# Designing a minibinder for Campylobacter jejuni Cj1642

The surface to be covered on Cj1642, a nucleoid-associated protein from Campylobacter jejuni, is mostly helical. It combines stretches near both ends of the chain with the C-terminal tail, and mixes nonpolar side chains with polar and charged ones.

Target sequence: MDFSKMGELLNQVQEKAKNIELELANREFSAKSGAGLVKVSANGKGEIIDVSIDDSLLEDKESLQILLISAINDVLAMVAQNRSSMANDVLGGFGGMKL

The starting minibinder has 94 residues: SVEEFIRLAEGLLEIGEFAIEILREIFKKHKEDYGEKDYEKLFELLMAIVKAFLIVVLRLAFGDRVDKQIEKVYEIFKKELKKKFDAVIEEVKN

Structure prediction before any mutation:
Amino acid sequence: MDFSKMGELLNQVQEKAKNIELELANREFSAKSGAGLVKVSANGKGEIIDVSIDDSLLEDKESLQILLISAINDVLAMVAQNRSSMANDVLGGFGGMKL
Amino acid sequence: SVEEFIRLAEGLLEIGEFAIEILREIFKKHKEDYGEKDYEKLFELLMAIVKAFLIVVLRLAFGDRVDKQIEKVYEIFKKELKKKFDAVIEEVKN
């Protein structure tokens, strides 16, 4: 009996697992609020990497808080959607290998 | 979400079950080539692949914090897939 093809499949899956952290770190997402007065960026791991705030908001704490929460929630939703999409692609690829 | 976790896990179980059905055809074609030790080794290799996929898919969606849940799901899958695998082996031997 030759198990070599199953061993190759296991190695391919393990290599994909090793590279997943790098792939997530290289993805970048951003969201804007208040017509661009606030912009928040995050990577695929969900780490916030940049926040941009228009100077006009620095004297308006309530508007700044609202717009910042909005942009943060939007960018985190983008990160979550990307992680879910990538997980489904891996799952679908496994199903394709079995056909 | 818990619902997404369950959906992804169930998809992986279905793929494992389908893999066992494919192995049925292989075993029927070559049944005199396999002994009990070969069946055990093949099942353990299948389960290693299933575990690797569980880890990749569920960590990708949910991060490292679900590792304990992944191990629990794996043990459930191993029991369910073992039952189906043993049934296939018994069918092939007859």

All structures and effects here are computed, not measured, with each effect judged by comparing predicted interfaces. Each candidate makes one or more replacements in the working design, the best binder so far.

## 1. G11M/F18W

Both replacements enlarge residues in the binder's first helix. Their original partners are unknown, because the starting design cannot be placed reliably on the target. Predicted binding stays about the same. The placement is still uncertain, and the pair is not kept.

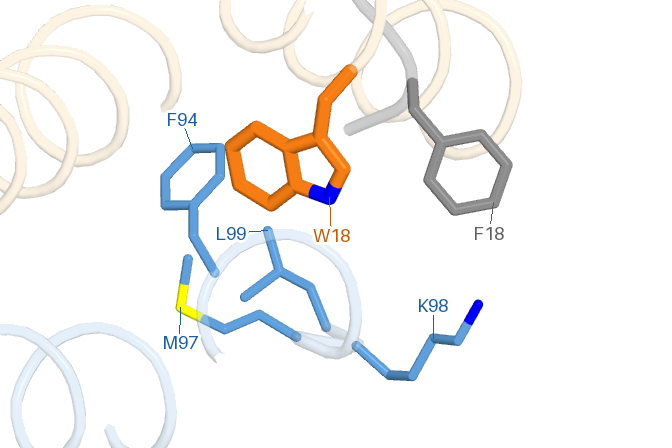
F18W near target F94, M97, K98 and L99, with the old side chain gray, the new one orange and target residues blue. Dashes in these pictures mark polar contacts in a single prediction; some don't hold up in repeat predictions, and the text doesn't count them.

## 2. I15V

Binder I15, in the first helix and without assignable contacts, is shortened by one carbon. This candidate is predicted to bind about as well as the start. It has no dependable position on the target either, and I15 stays.

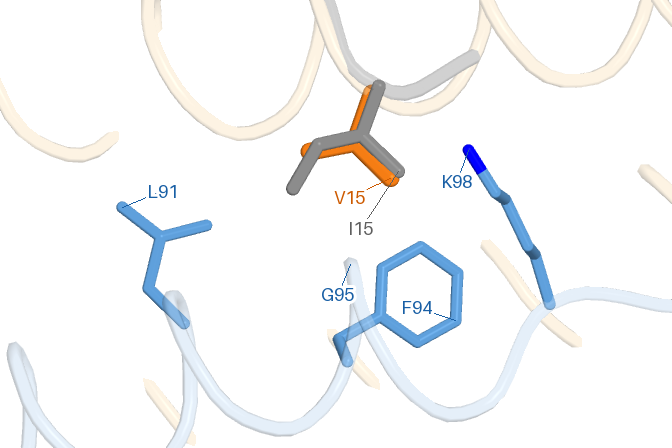
I15V with target L91, F94, G95 and K98.

## 3. L12W

A bulky tryptophan replaces first-helix L12, whose partners are likewise unresolved. The replacement is predicted to weaken binding and is dropped. The ring may be hard to accommodate, but the modelled complex is too uncertain to show a cause.

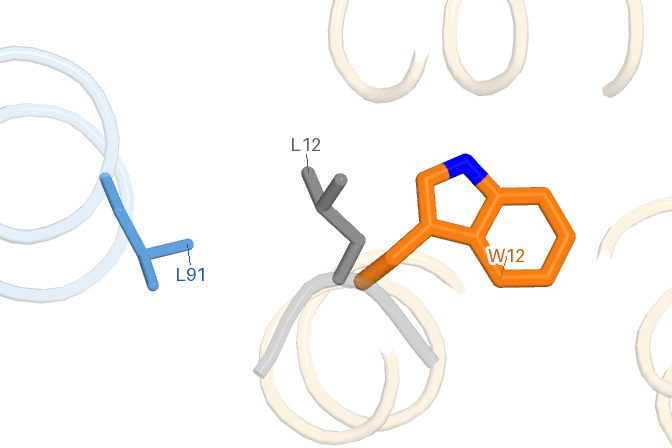
L12W beside target L91.

## 4. L60I

In the binder's second helix, L60 has no defined contacts at this stage and becomes its isomer, isoleucine. Predicted binding is essentially unchanged. Size and nonpolar character are conserved, the docking remains unsettled, and L60 is retained.

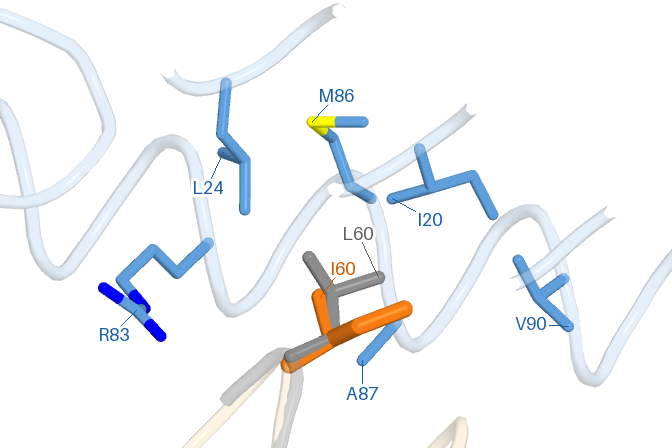
L60I among target I20, L24, R83, M86, A87 and V90.

## 5. I22Q

Polar glutamine replaces first-helix I22, another residue without known partners. The candidate is predicted to bind better and becomes the working design. The binder now takes a credible position on the target, although Q22 makes no consistent contact with it. Direct contacts therefore do not explain the gain.

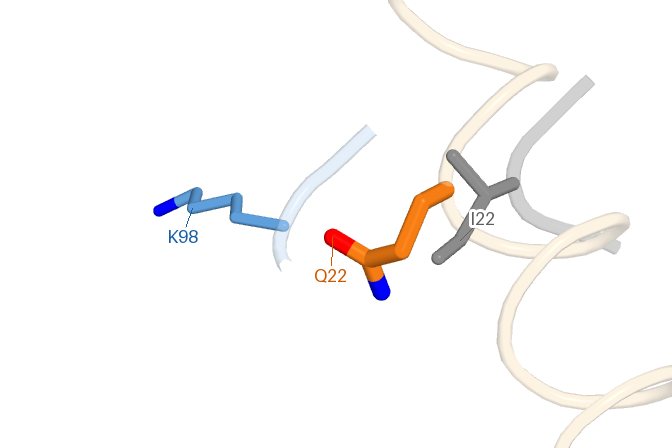
I22Q near target K98.

## 6. V56S

Second-helix V56, which rests against target A17, becomes a small, polar serine. Binding is predicted to weaken, so valine stays. The binder's placement turns uncertain again, plausibly because a hydroxyl is a poor substitute for nonpolar bulk against alanine's methyl group.

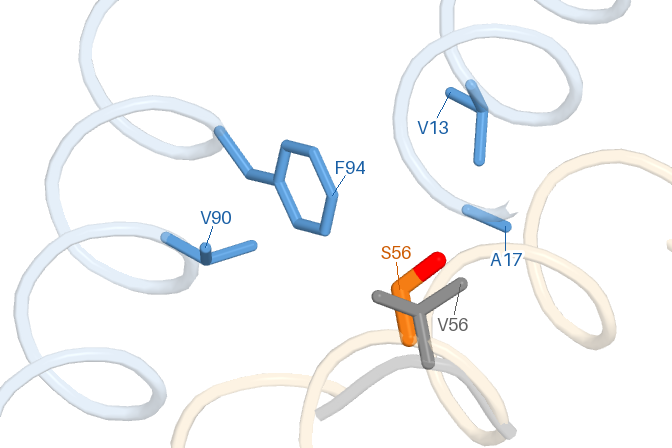
V56S with target V13, A17, V90 and F94.

## 7. R7L

First-helix R7 hydrogen-bonds to target N88, and its replacement, leucine, has no polar side-chain group. The prediction shows little change in binding. L7 has no lasting target contact, which suggests that the lost bond contributes little. The working design keeps R7.

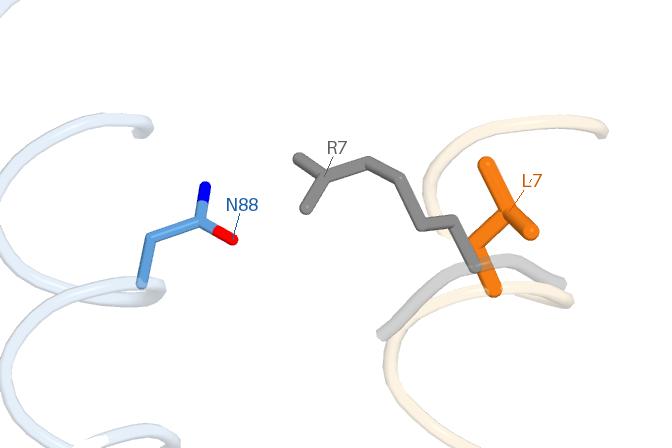
R7L beside target N88.

## 8. E4Q/V57M

First-helix E4 hydrogen-bonds to target S84, while second-helix V57 lies against target V90. One replacement removes a charge and the other lengthens a nonpolar side chain. Together they are predicted to weaken binding greatly, and both are discarded. No reliable complex remains. An altered hydrogen bond or crowding near target V90 could be responsible, but the effects cannot be separated.

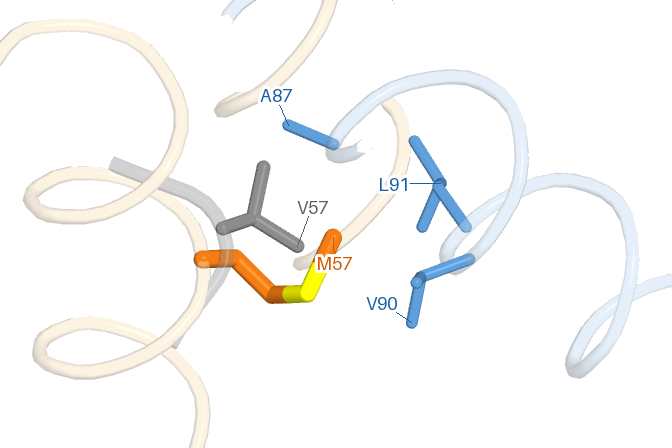
V57M with target A87, V90 and L91.

## 9. F18N

First-helix F18 has no regular partner on the target and gives way to the smaller, polar asparagine. This is predicted to strengthen binding, and N18 joins Q22 in the working design.

N18 makes no persistent contact either. Elsewhere, binder Q22 gains a hydrogen bond to the backbone of target L99, while binder L12 and I15 lose touch with target F94, and binder F53 with target V90. The benefit appears indirect, perhaps from a shift in how the first helix meets the target's tail.

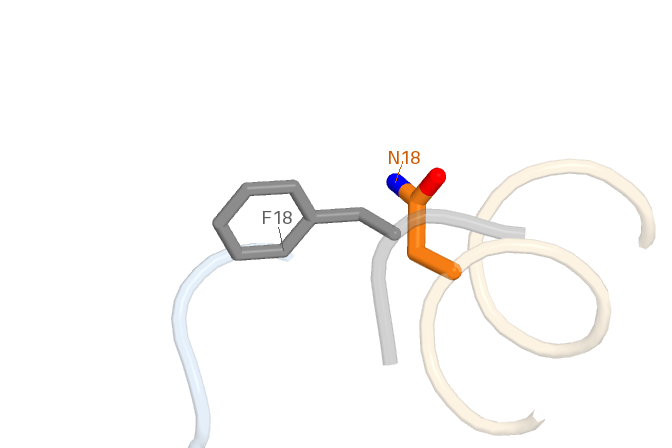
F18N, with no target residue close enough to be drawn.

## 10. L60N

Second-helix L60 nestles among target I20, L24, M86 and A87, and its backbone hydrogen-bonds to target R83. With asparagine here, the candidate is predicted to bind far worse and is set aside. It can no longer be docked with confidence. The likely reason is that burying an amide in this nonpolar pocket costs hydrogen bonds to water and returns little.

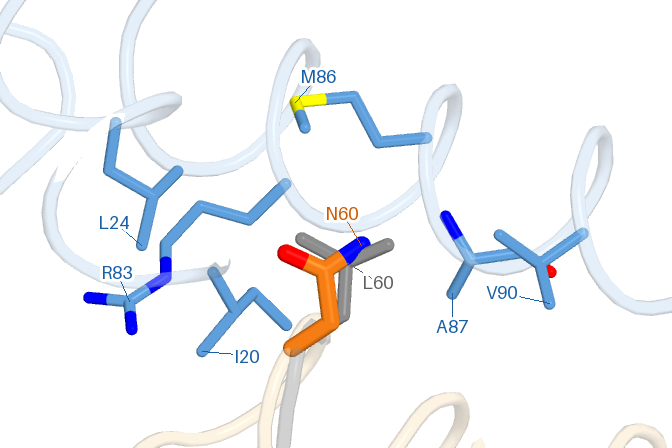
L60N among target I20, L24, R83, M86, A87 and V90.

## 11. V56L

Binder V56, still against target A17, grows by one carbon to leucine. Stronger binding is predicted, and the replacement is carried forward. L56 keeps the contact with target A17 and also reaches target K16 and V90. Taken with the serine result, this suggests that the position rewards a nonpolar side chain long enough to span both helical stretches of the site.

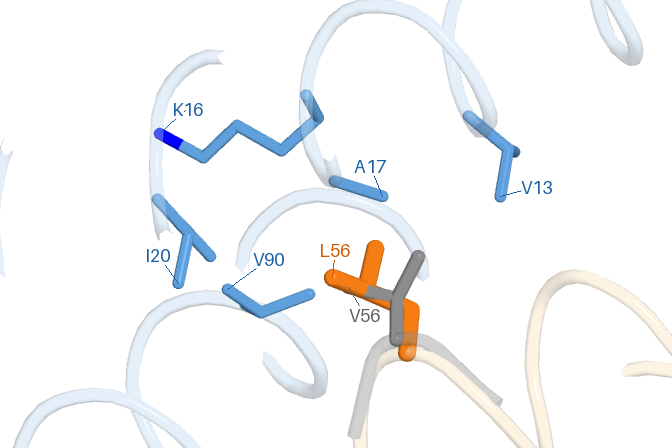
V56L with target V13, K16, A17, I20 and V90.

## 12. A19R

First-helix A19 only grazes target M97 and L99, and a long, charged arginine takes its place. Predicted binding holds level, so alanine stays.

R19 lies against both residues and hydrogen-bonds to the backbone of target M97. Binder L12, A48 and F53 also gain contacts with target F94, L10 and V90, respectively. However, binder Q22 loses its bonds to the backbone of target M97 and L99, and binder L23 leaves target L99. The gains and losses may simply cancel.

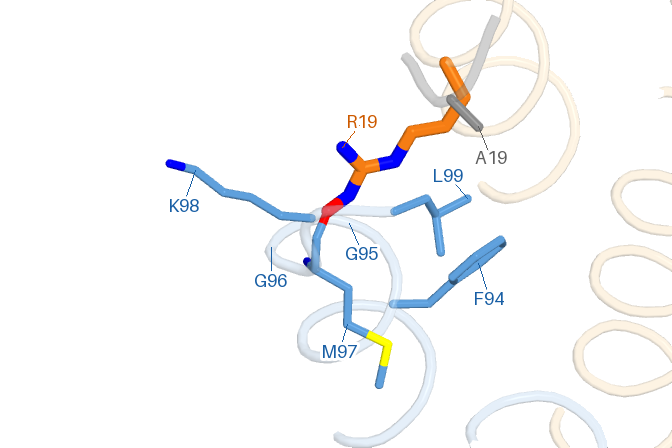
A19R alongside target F94 through L99.

## 13. L12I/F53L

First-helix L12 touches target L91, and second-helix F53 sits against target V13 and F94. With isoleucine and leucine in their places, the candidate is predicted to bind far better. Both replacements enter the working design.

I12 now only brushes target L91, while L53 keeps the old ring's partners. Binder D38 gains contact with target F3 and binder A48 with target L10, as binder L42 parts from target M1. A smaller residue at 53 may let the second helix settle more snugly, but neither replacement is tested alone, so the credit belongs to the pair.

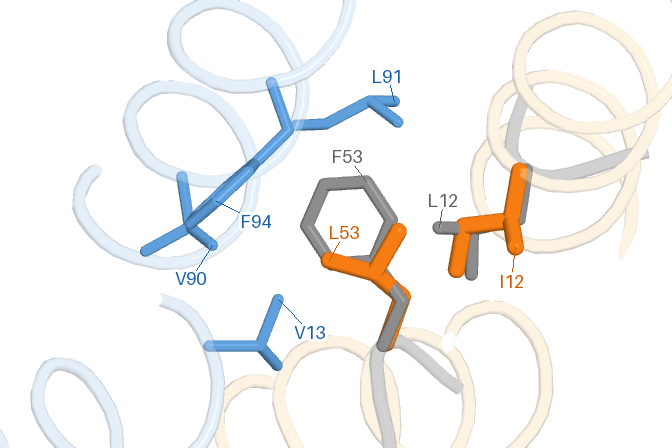
L12I/F53L with target V13, V90, L91 and F94.

## 14. L42F

Second-helix L42, in contact with target D2 and F3, becomes phenylalanine. There is no appreciable change in predicted binding, and leucine remains. The ring keeps those partners and adds target M6, so extra contact here seems to offer little.

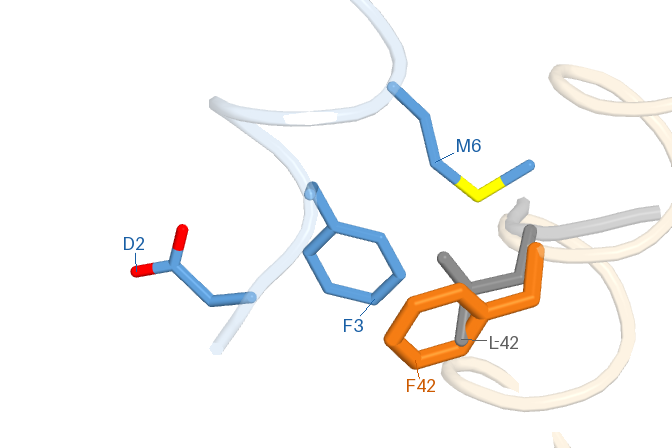
L42F with target D2, F3 and M6.

## 15. L42R

The same leucine, next to target D2 and F3, now becomes arginine. The candidate is predicted to bind much like the working design and is not adopted.

R42 forms a salt bridge with target D2 and still touches target F3. Binder L23 gains contact with target M6, but binder D38, L46 and A48 lose target F3, M6 and L10, respectively. The charge pair may only offset the lost packing.

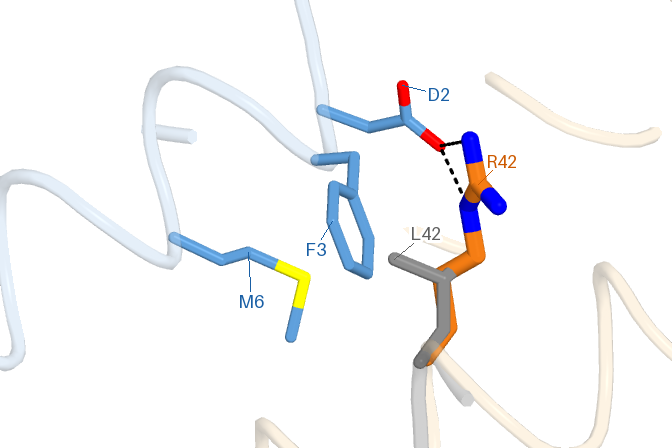
L42R with target D2, F3 and M6.

## 16. L23E/L53F

First-helix L23, which touches target L99, becomes glutamate, while binder L53, against target V13 and F94, returns to phenylalanine. The combination is predicted to weaken binding sharply, and both leucines stay.

E23 meets target M1 and M6 and hydrogen-bonds to the M1 backbone, while F53 keeps the same partners. Binder A19 and L56 gain target L99 and V13, respectively, but binder I15 loses target F94 and M97, and binder Q22 loses its bond to the M97 backbone. A charge in nonpolar surroundings, the restored ring, or both may disturb the hold on the tail.

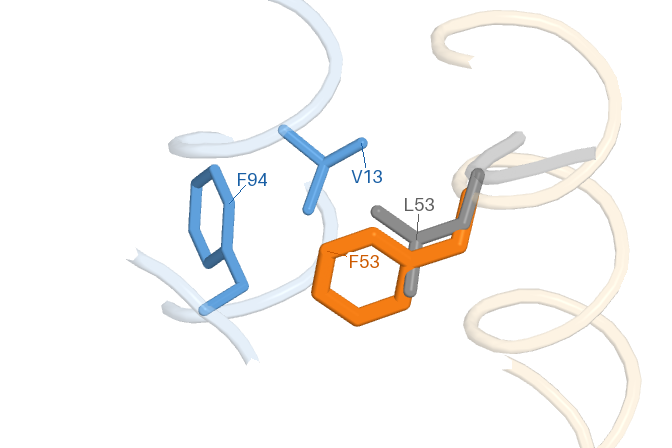
L53F with target V13 and F94.

## 17. I15W/L60Q

Binder I15 lies along target F94, G95 and M97, and binder L60 fills the pocket of target I20, L24, M86 and A87. They become tryptophan and glutamine. Much weaker binding is predicted, and neither is kept.

W15 contacts target L9 and G95 and hydrogen-bonds to the backbone of target F94. Q60 retains leucine's neighbours and the backbone bond to target R83, while binder L45 and L56 gain target G7 and V13, respectively. Burying an amide is a plausible cost, as with L60N, although the tryptophan may also contribute.

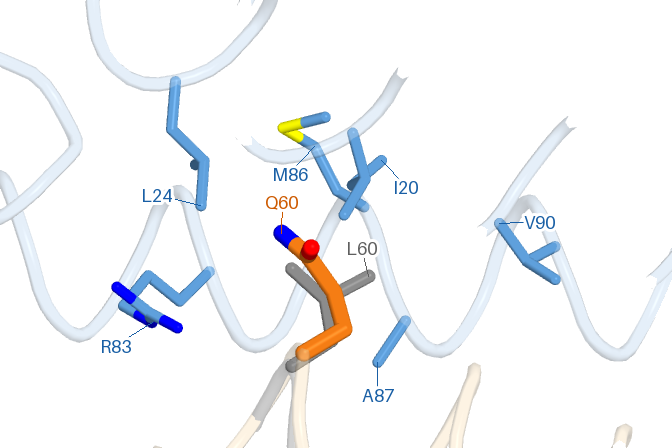
L60Q among target I20, L24, R83, M86, A87 and V90.

## What the predictions favor

The best design overall is candidate 13, carrying L12I/F18N/I22Q/F53L/V56L. It has a confidently modelled interface and is predicted to bind far better than the start.

Final sequence: SVEEFIRLAEGILEIGENAIEQLREIFKKHKEDYGEKDYEKLFELLMAIVKALLILVLRLAFGDRVDKQIEKVYEIFKKELKKKFDAVIEEVKN

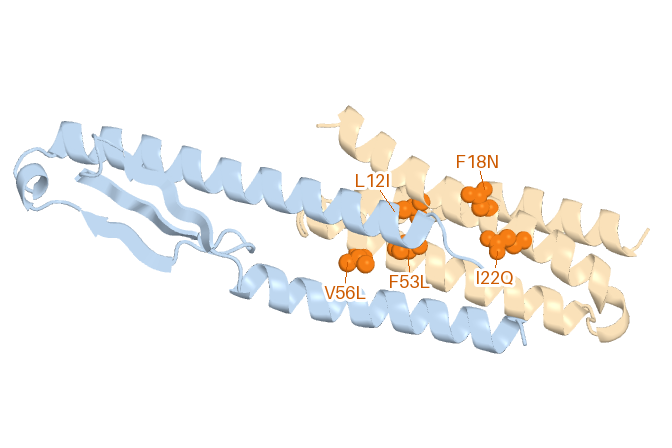
The final complex, with the target pale blue, the binder pale orange and side chains that differ from the start as orange spheres.

The predictions favor a largely nonpolar face on the binder's second helix. Binder L42, L45, L46, A48, I49 and A52 cover the target's F3, M6, L10 and V13. Further along, leucine is favored at binder position 56, reaching target K16, A17 and V90, and at position 60, in the pocket of target I20, L24, M86 and A87. Leucine at binder position 53 is favored together with isoleucine at 12.

On the first helix, the favored arrangement has nonpolar I15 and L23 against the target's C-terminal end, Q22 hydrogen-bonding to the tail's backbone, and a small, polar asparagine at 18, outside direct contact.

The predictions argue most clearly against polar side chains at binder positions 56 and 60. They also disfavor tryptophan at 12 and the pairs E4Q/V57M, L23E/L53F and I15W/L60Q. Binder positions 7, 19 and 42 tolerate the replacements tried, showing that a hydrogen bond or salt bridge gained or lost need not change predicted binding.